# A nanobody against a GIY-YIG domain-containing protein

The target was a GIY-YIG domain-containing protein from the Patescibacteria group, possibly a single domain of it.

Target sequence: MHPCLYVLKSLKNGRFYIGSTSDLERRLKEHFGNKSKYTRETGPYKIVFSQIYETLHEARRAEKWLKSLKDRSFIVRIIQSGRLEKKF

Starting nanobody, numbered sequentially: QVQLQESGGGLVEAGGSLRLSCLGSGLIASLYKMGWFRQAPGKEREFVASIWTRIGFTNYADSVKGRFTISRDNAKNTVYLQMSSLKPEDTAVYYCAGELRASRWVWGQGTQVTVSS

Every structure, and the effect of every sequence change, was computed rather than measured.

## The CDR loops around target I52 and R83

The first variant was Y32→V + W105→L. In the binder's CDR1, Y32 lay against target H2 and I52, while W105 in CDR3 grazed target G82. Once these replacements were made, the predicted interaction was strengthened, and the variant became the working design. V32 kept both contacts, L105 rested on target R83, and binder E99 gained a salt bridge to that arginine. The smaller side chains may have allowed a closer fit.

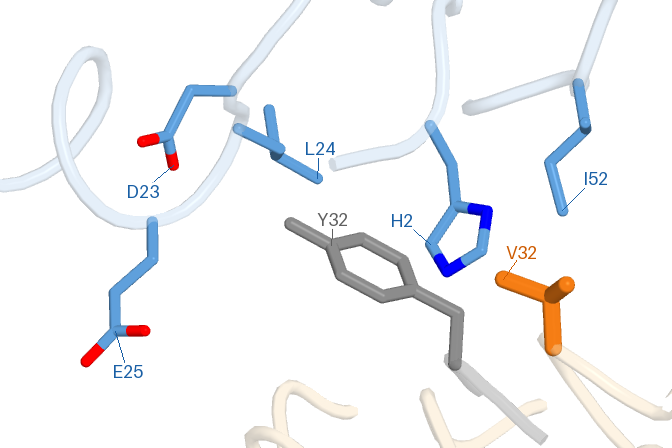
Y32→V near target H2 and I52, with the old side chain in gray, the new one in orange and target residues in blue. Here and below, any dashes link polar atoms that lie close in one sampled model; the text goes by what most predictions agree on, which may be fewer bonds.

Next came I55→L + S103→R. I55 in CDR2 touched target E25, and S103 in CDR3 hydrogen-bonded to the target's I52 backbone and, through a backbone bond, to R83. This variant showed a large loss in predicted affinity and was dropped. It could not be placed reliably on the target. A long, positive side chain near target R83 may have been unwelcome, although I55→L could also have contributed.

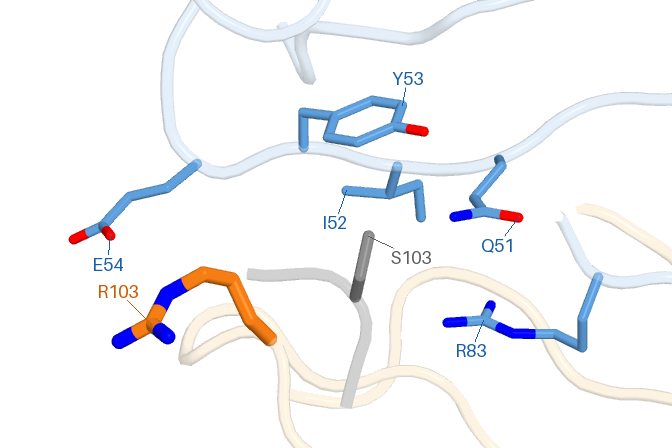
S103→R laid onto the earlier pose, near target I52, Y53 and R83.

V32→L + E99→M altered the contact with target H2 and I52 together with the CDR3 glutamate, which touched I52, hydrogen-bonded to its backbone and paired with R83. The predicted binding outlook was strongly negative. No dependable pose emerged. Methionine cannot form a salt bridge and leucine needs more room than valine, so either might have been responsible.

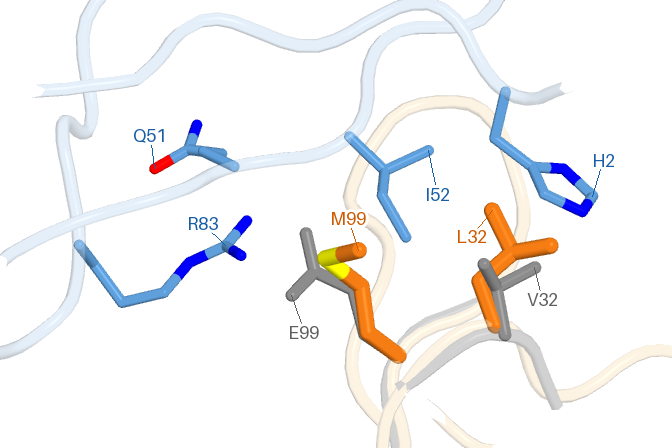
V32→L + E99→M laid onto the earlier pose, near target H2, I52 and R83.

L105→Y put an aromatic ring where leucine rested on target R83. With this replacement, the modelled interaction was weakened, so leucine stayed. Y105 still touched R83 and hydrogen-bonded to the target's G82 backbone, and binder R101 gained a bond to the target's E54 backbone. However, the salt bridge from binder E99 to R83 disappeared, and it was apparently worth more than the two new bonds.

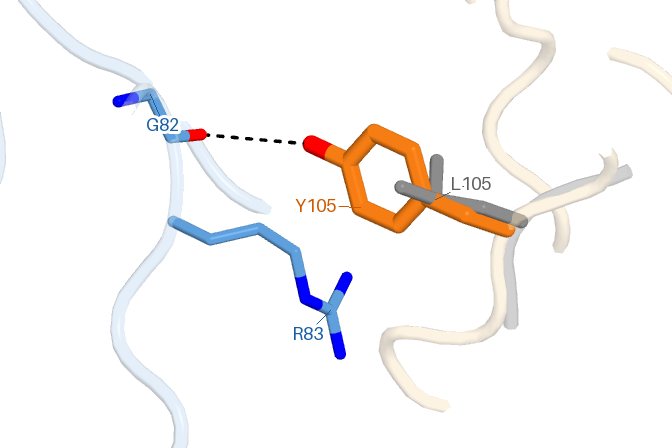
L105→Y beside target G82 and R83.

## The helical face and the neighboring strand

F57→S removed a CDR2 ring that lay across target L24, E25 and L28. Assessed against the target, the variant lost much of its predicted affinity and was discarded. Its position became uncertain. A small, polar serine probably could not cover the two helical leucines as phenylalanine had.

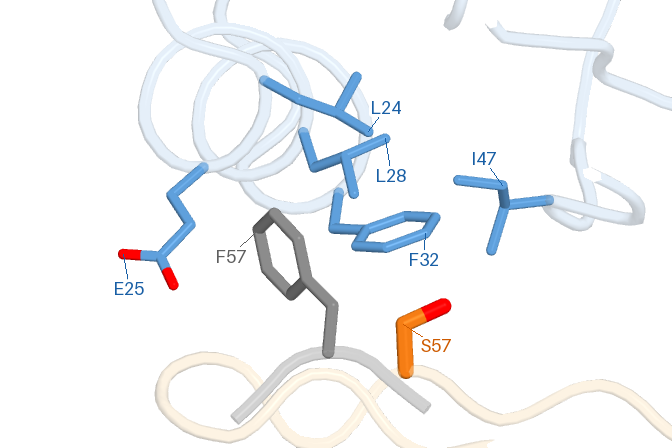
F57→S near target L24, E25 and L28.

L31→I + S103→G combined a CDR1 position that had no steady target contact with the serine bonded to target I52 and R83. The computed outlook was strongly positive, and both replacements entered the working design. I31 made no steady contact either, while G103 kept the backbone bond to R83 and gave up the one to I52. The contacts did not explain the gain. Glycine may have eased the loop's turn, or isoleucine may have shaped CDR1.

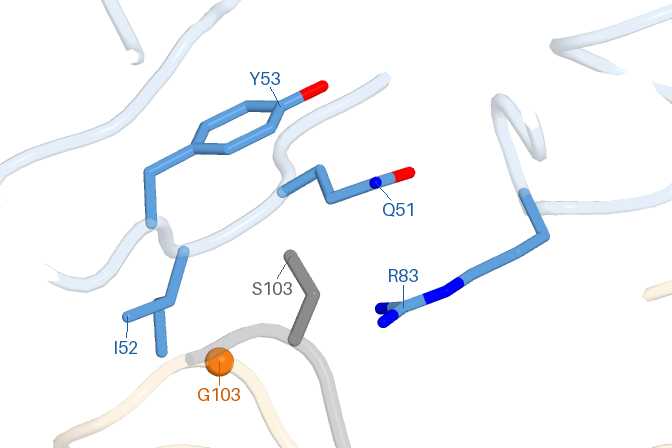
S103→G near target I52, Y53 and R83.

In K33→R + L100→V, the CDR1 lysine had hydrogen-bonded to both the side chain and backbone of target S50, and L100 in CDR3 had brushed target I52. Once the pair was introduced, predicted binding was severely undermined, and neither was kept. Both new residues preserved those contacts, and binder R54 gained a salt bridge to target E25. Yet binder W52 lost its contact with target C4 and its bond to S50, and binder F37 left target G82. The bulkier arginine may have shifted the interface, though its effect was not isolated.

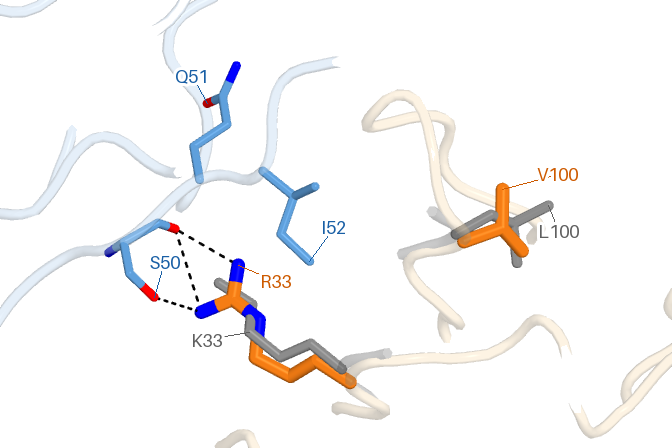
K33→R + L100→V near target S50, Q51 and I52.

## CDR3 and its neighbors

A102→V + G103→S changed an alanine that skimmed target Y53 and E54 and the glycine with its backbone bond to R83. The variant showed a loss in expected affinity and was set aside. V102 lay against E54, and S103 kept the R83 bond, regained the I52 bond and touched Y53. More contacts did not help, perhaps because this part of the loop had little room to spare.

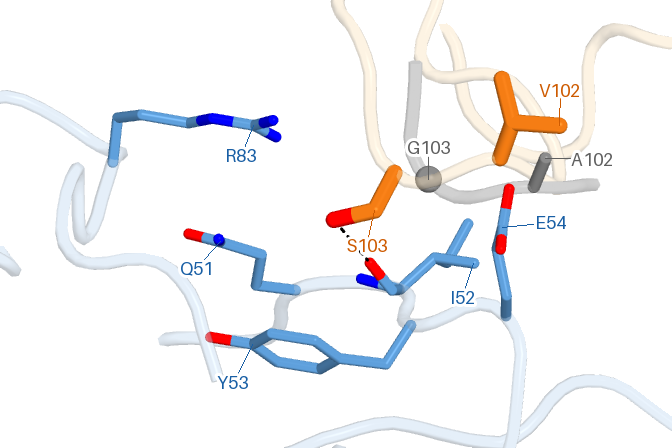
A102→V + G103→S near target I52, Y53, E54 and R83.

K33→L + R101→H replaced the lysine bonded to target S50 and a CDR3 arginine lying against target H2. The predicted outlook was very poor, and the working design stood. The variant had no well-defined pose. Leucine's side chain could not supply the hydrogen bonds to S50, a plausible cause, although the shorter histidine might also have mattered.

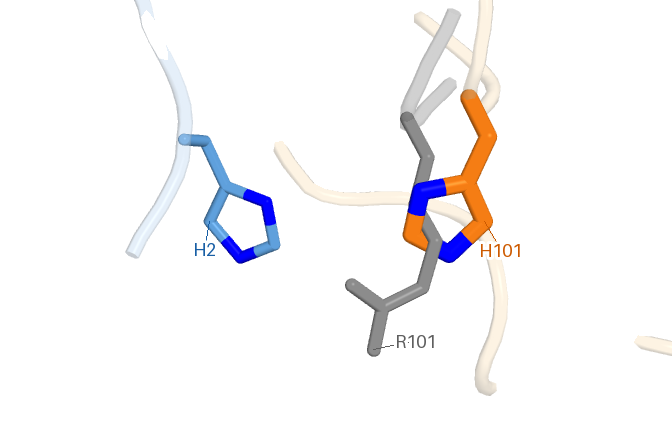
R101→H laid onto the earlier pose, beside target H2.

A102→Y + L105→W introduced two large rings, where alanine had skimmed target Y53 and E54 and leucine had touched R83. With both in place, the computed interaction was weakened, and the pair was dropped. Y102 met E54 and W105 met R83, but the salt bridge from binder E99 was lost. As with tyrosine, a ring at 105 seemed to interfere with that charge pair.

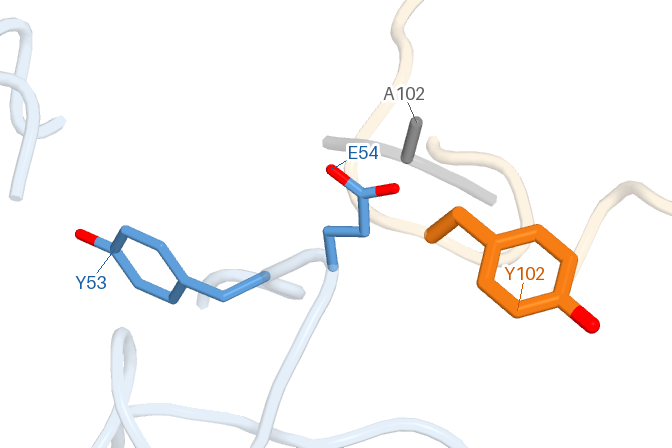
A102→Y beside target Y53 and E54.

L100→S + L105→T placed small polar residues at the light contact with target I52 and the firmer one with R83. Predicted affinity fell, so both leucines remained. S100 still brushed I52, and T105 hydrogen-bonded to R83. Binder E99, however, lost its salt bridge and its packing against I52, and binder W52 lost its bond to target S50. Smallness alone was apparently insufficient at 105, where leucine may have held R83 in position for E99.

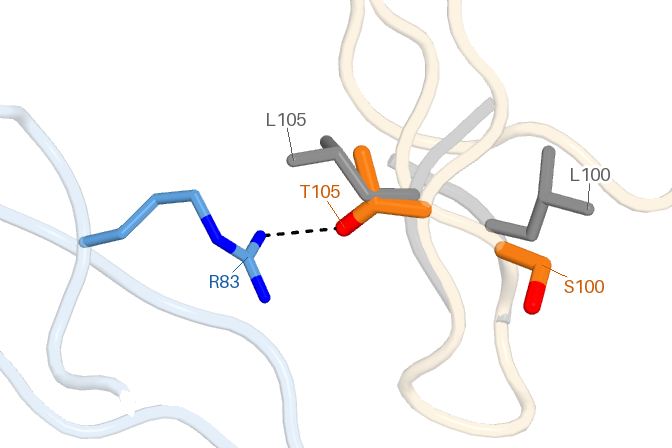
L100→S + L105→T, with target R83.

## The strand from target V48 to I52

K33→Q + N59→A changed two partners of this strand: the lysine bonded to target S50, and a CDR2 asparagine that touched target V48 and hydrogen-bonded to its backbone. The binding outlook was predicted to be much worse, and the variant was discarded. No reliable pose was found. Glutamine is shorter than lysine and uncharged, and alanine has no polar side chain, so both attachment points may have suffered.

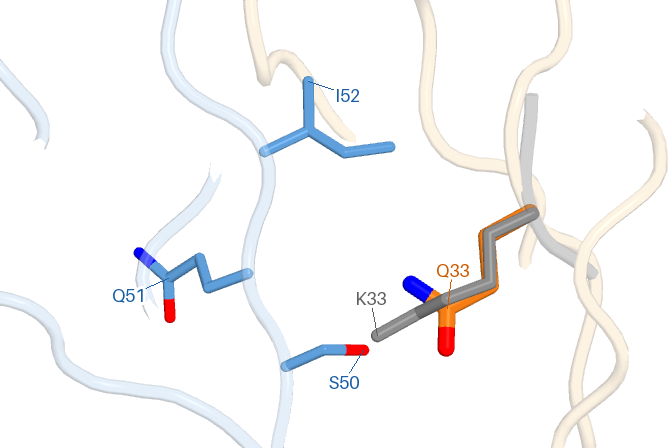
K33→Q laid onto the earlier pose, near target S50, Q51 and I52.

V32→Y restored the starting residue where valine touched target H2 and I52. Once it was made, the modelled interaction was greatly weakened, and valine was retained. Tyrosine touched the same two residues, but binder R101 lost its contact with H2, possibly crowded out by the ring. This single replacement isolated the value of valine in the working design.

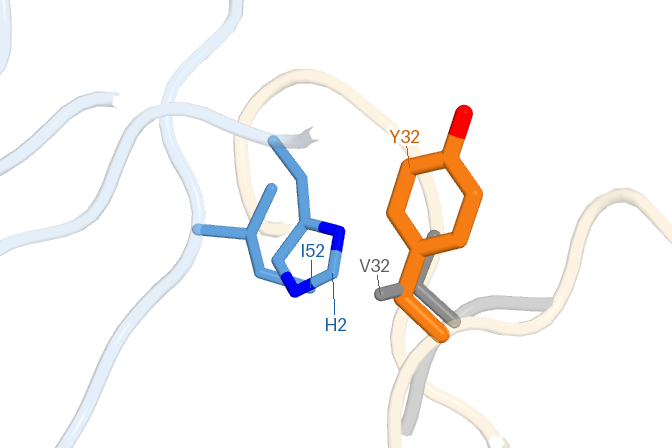
V32→Y beside target H2 and I52.

N59→W + E99→Y put aromatics in place of the asparagine bonded to the target's V48 backbone and the glutamate engaging target I52 and R83. The variant showed a steep drop in computed affinity and was not kept. Its placement was uncertain. Bulky rings were probably poor substitutes for these polar links, though their separate costs were unknown.

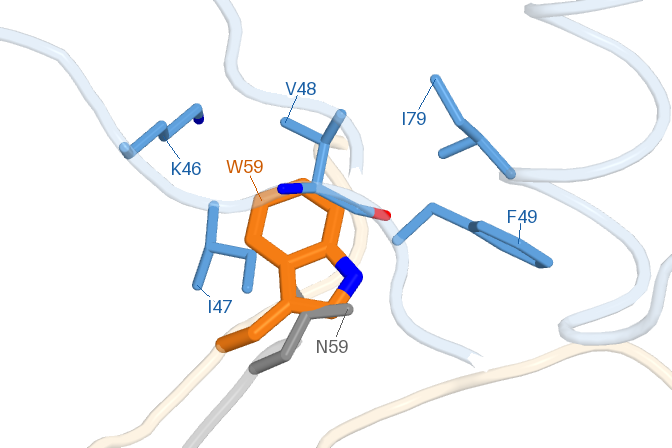
N59→W near target K46, I47 and V48.

E99→R reversed the charge of the residue that bonded to the target's I52 backbone and paired with R83. The predicted outlook was strongly negative, so glutamate stayed. No convincing pose remained. Arginine would be expected to repel R83, and, like methionine and tyrosine, it lacked the carboxylate that seemed to serve both target residues.

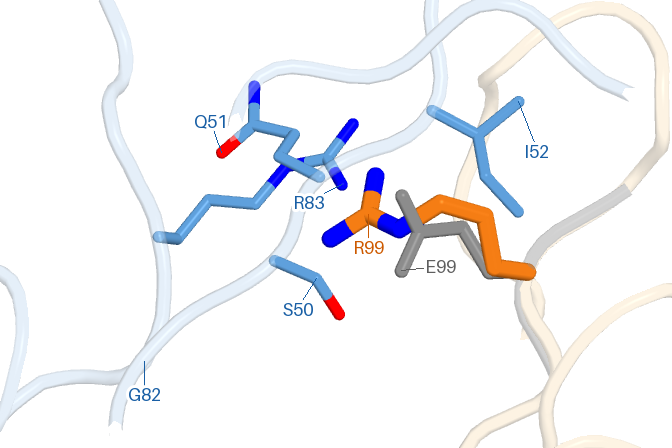
E99→R laid onto the earlier pose, near target I52 and R83.

## CDR3 and the site around target C4

A102→S added a hydroxyl to the residue skimming target Y53 and E54. With this replacement, the predicted interaction was strengthened, and the variant became the working design. S102 only grazed E54, while binder E99 gained a contact with target Q51. A small polar residue may have suited this edge and let the loop settle differently.

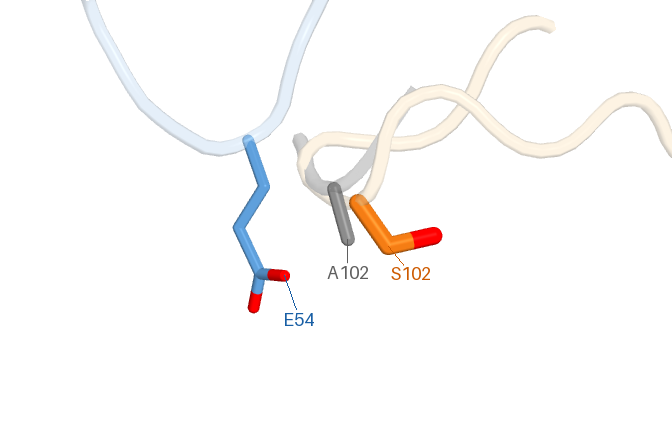
A102→S beside target E54.

L100→M exchanged one hydrophobic residue for another at the slight contact with target I52. Expected affinity was essentially unchanged, and leucine was kept. Methionine brushed I52 just as lightly, suggesting that this side chain contributed little directly to the interface.

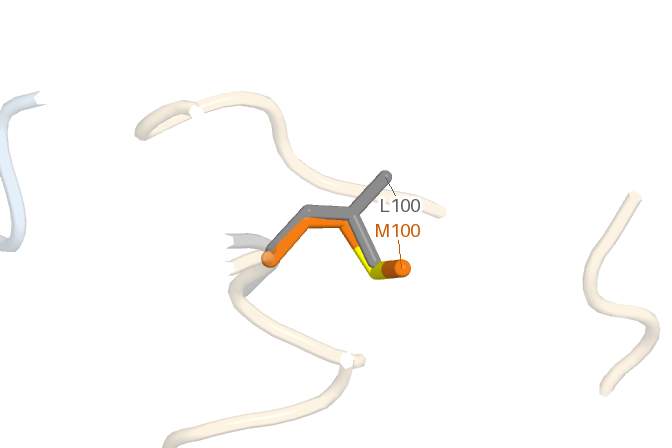
L100→M, with no target residue close enough to be drawn.

G103→L added a branched side chain at the backbone bond to target R83. The computed outlook was very unfavorable, and glycine remained. The binder could no longer be positioned with confidence. Together with the arginine and serine variants, this suggested that the position needed minimal bulk or glycine's backbone freedom.

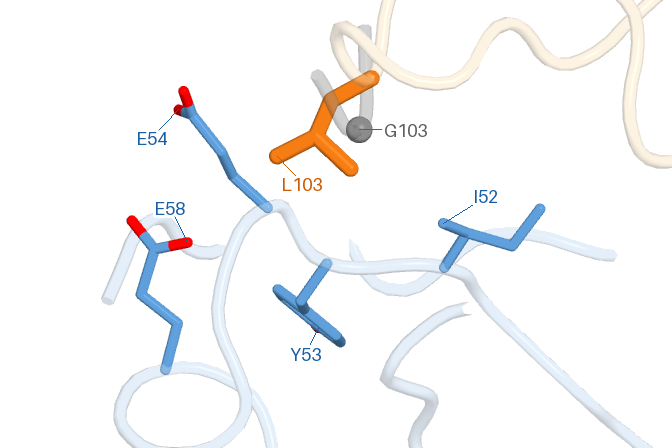
G103→L laid out near target I52, Y53 and E54.

W52→L + L100→P replaced the CDR2 tryptophan that touched target C4, L24 and I52 and hydrogen-bonded to S50, along with the leucine brushing I52. Once both were made, predicted binding was badly undermined, and the pair was dropped. No settled pose emerged. Leucine lacked the tryptophan's broad surface and hydrogen-bond donor, while proline may have distorted CDR3.

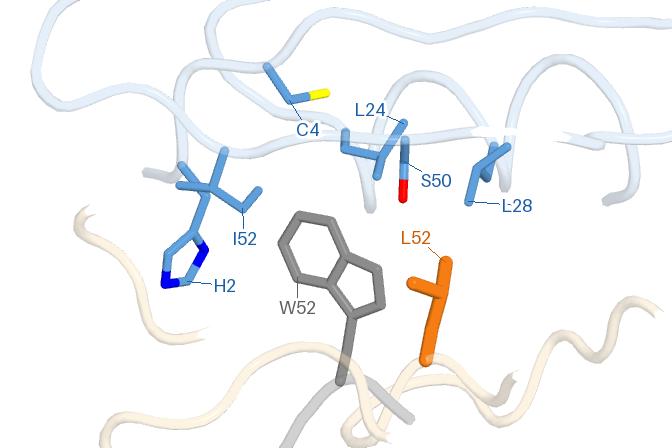
W52→L near target C4, L24, S50 and I52.

## What the target asks of a binder

The best design carried L31→I + Y32→V + A102→S + S103→G + W105→L. It had a confidently modelled interface and was predicted to bind far better than the starting nanobody.

Final sequence: QVQLQESGGGLVEAGGSLRLSCLGSGLIASIVKMGWFRQAPGKEREFVASIWTRIGFTNYADSVKGRFTISRDNAKNTVYLQMSSLKPEDTAVYYCAGELRSGRLVWGQGTQVTVSS

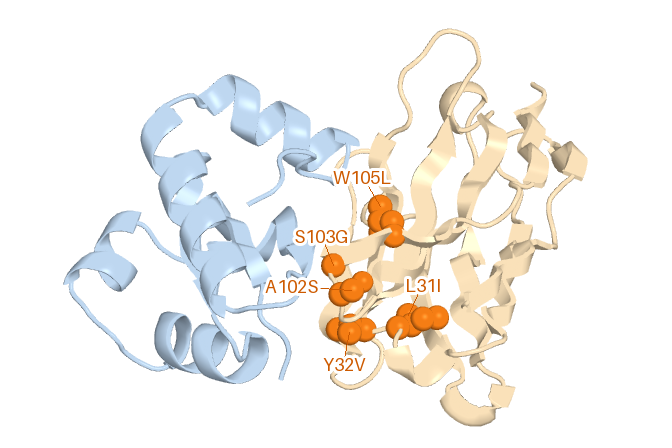
The final complex, with the target in pale blue, the binder in pale orange and the side chains that differ from the start as orange spheres.

The predictions favored polar partners along the target's strand: binder N59 for the V48 backbone, K33 for S50, and E99 for the I52 backbone and nearby R83. They also favored aromatic cover, with binder F57 over target L24 and L28 and binder W52 against target C4, L24 and I52. The evidence was most direct for F57 and E99, since the others were replaced only in pairs. Framework contacts, left untested, included binder F47 with target Q80 and G82 and binder D62 with target K46.

Around these anchors, the predictions favored compact side chains: valine at binder position 32 against target H2 and I52, serine at 102 beside E54, glycine at 103, and leucine at 105 against R83. Position 100 accepted methionine as readily as leucine. They argued against rings at 32 or 105, bulk at 103, a small polar residue at 57, and loss of the negative charge at 99. Added contacts brought no predicted benefit when they came at the expense of the salt bridge between binder E99 and target R83.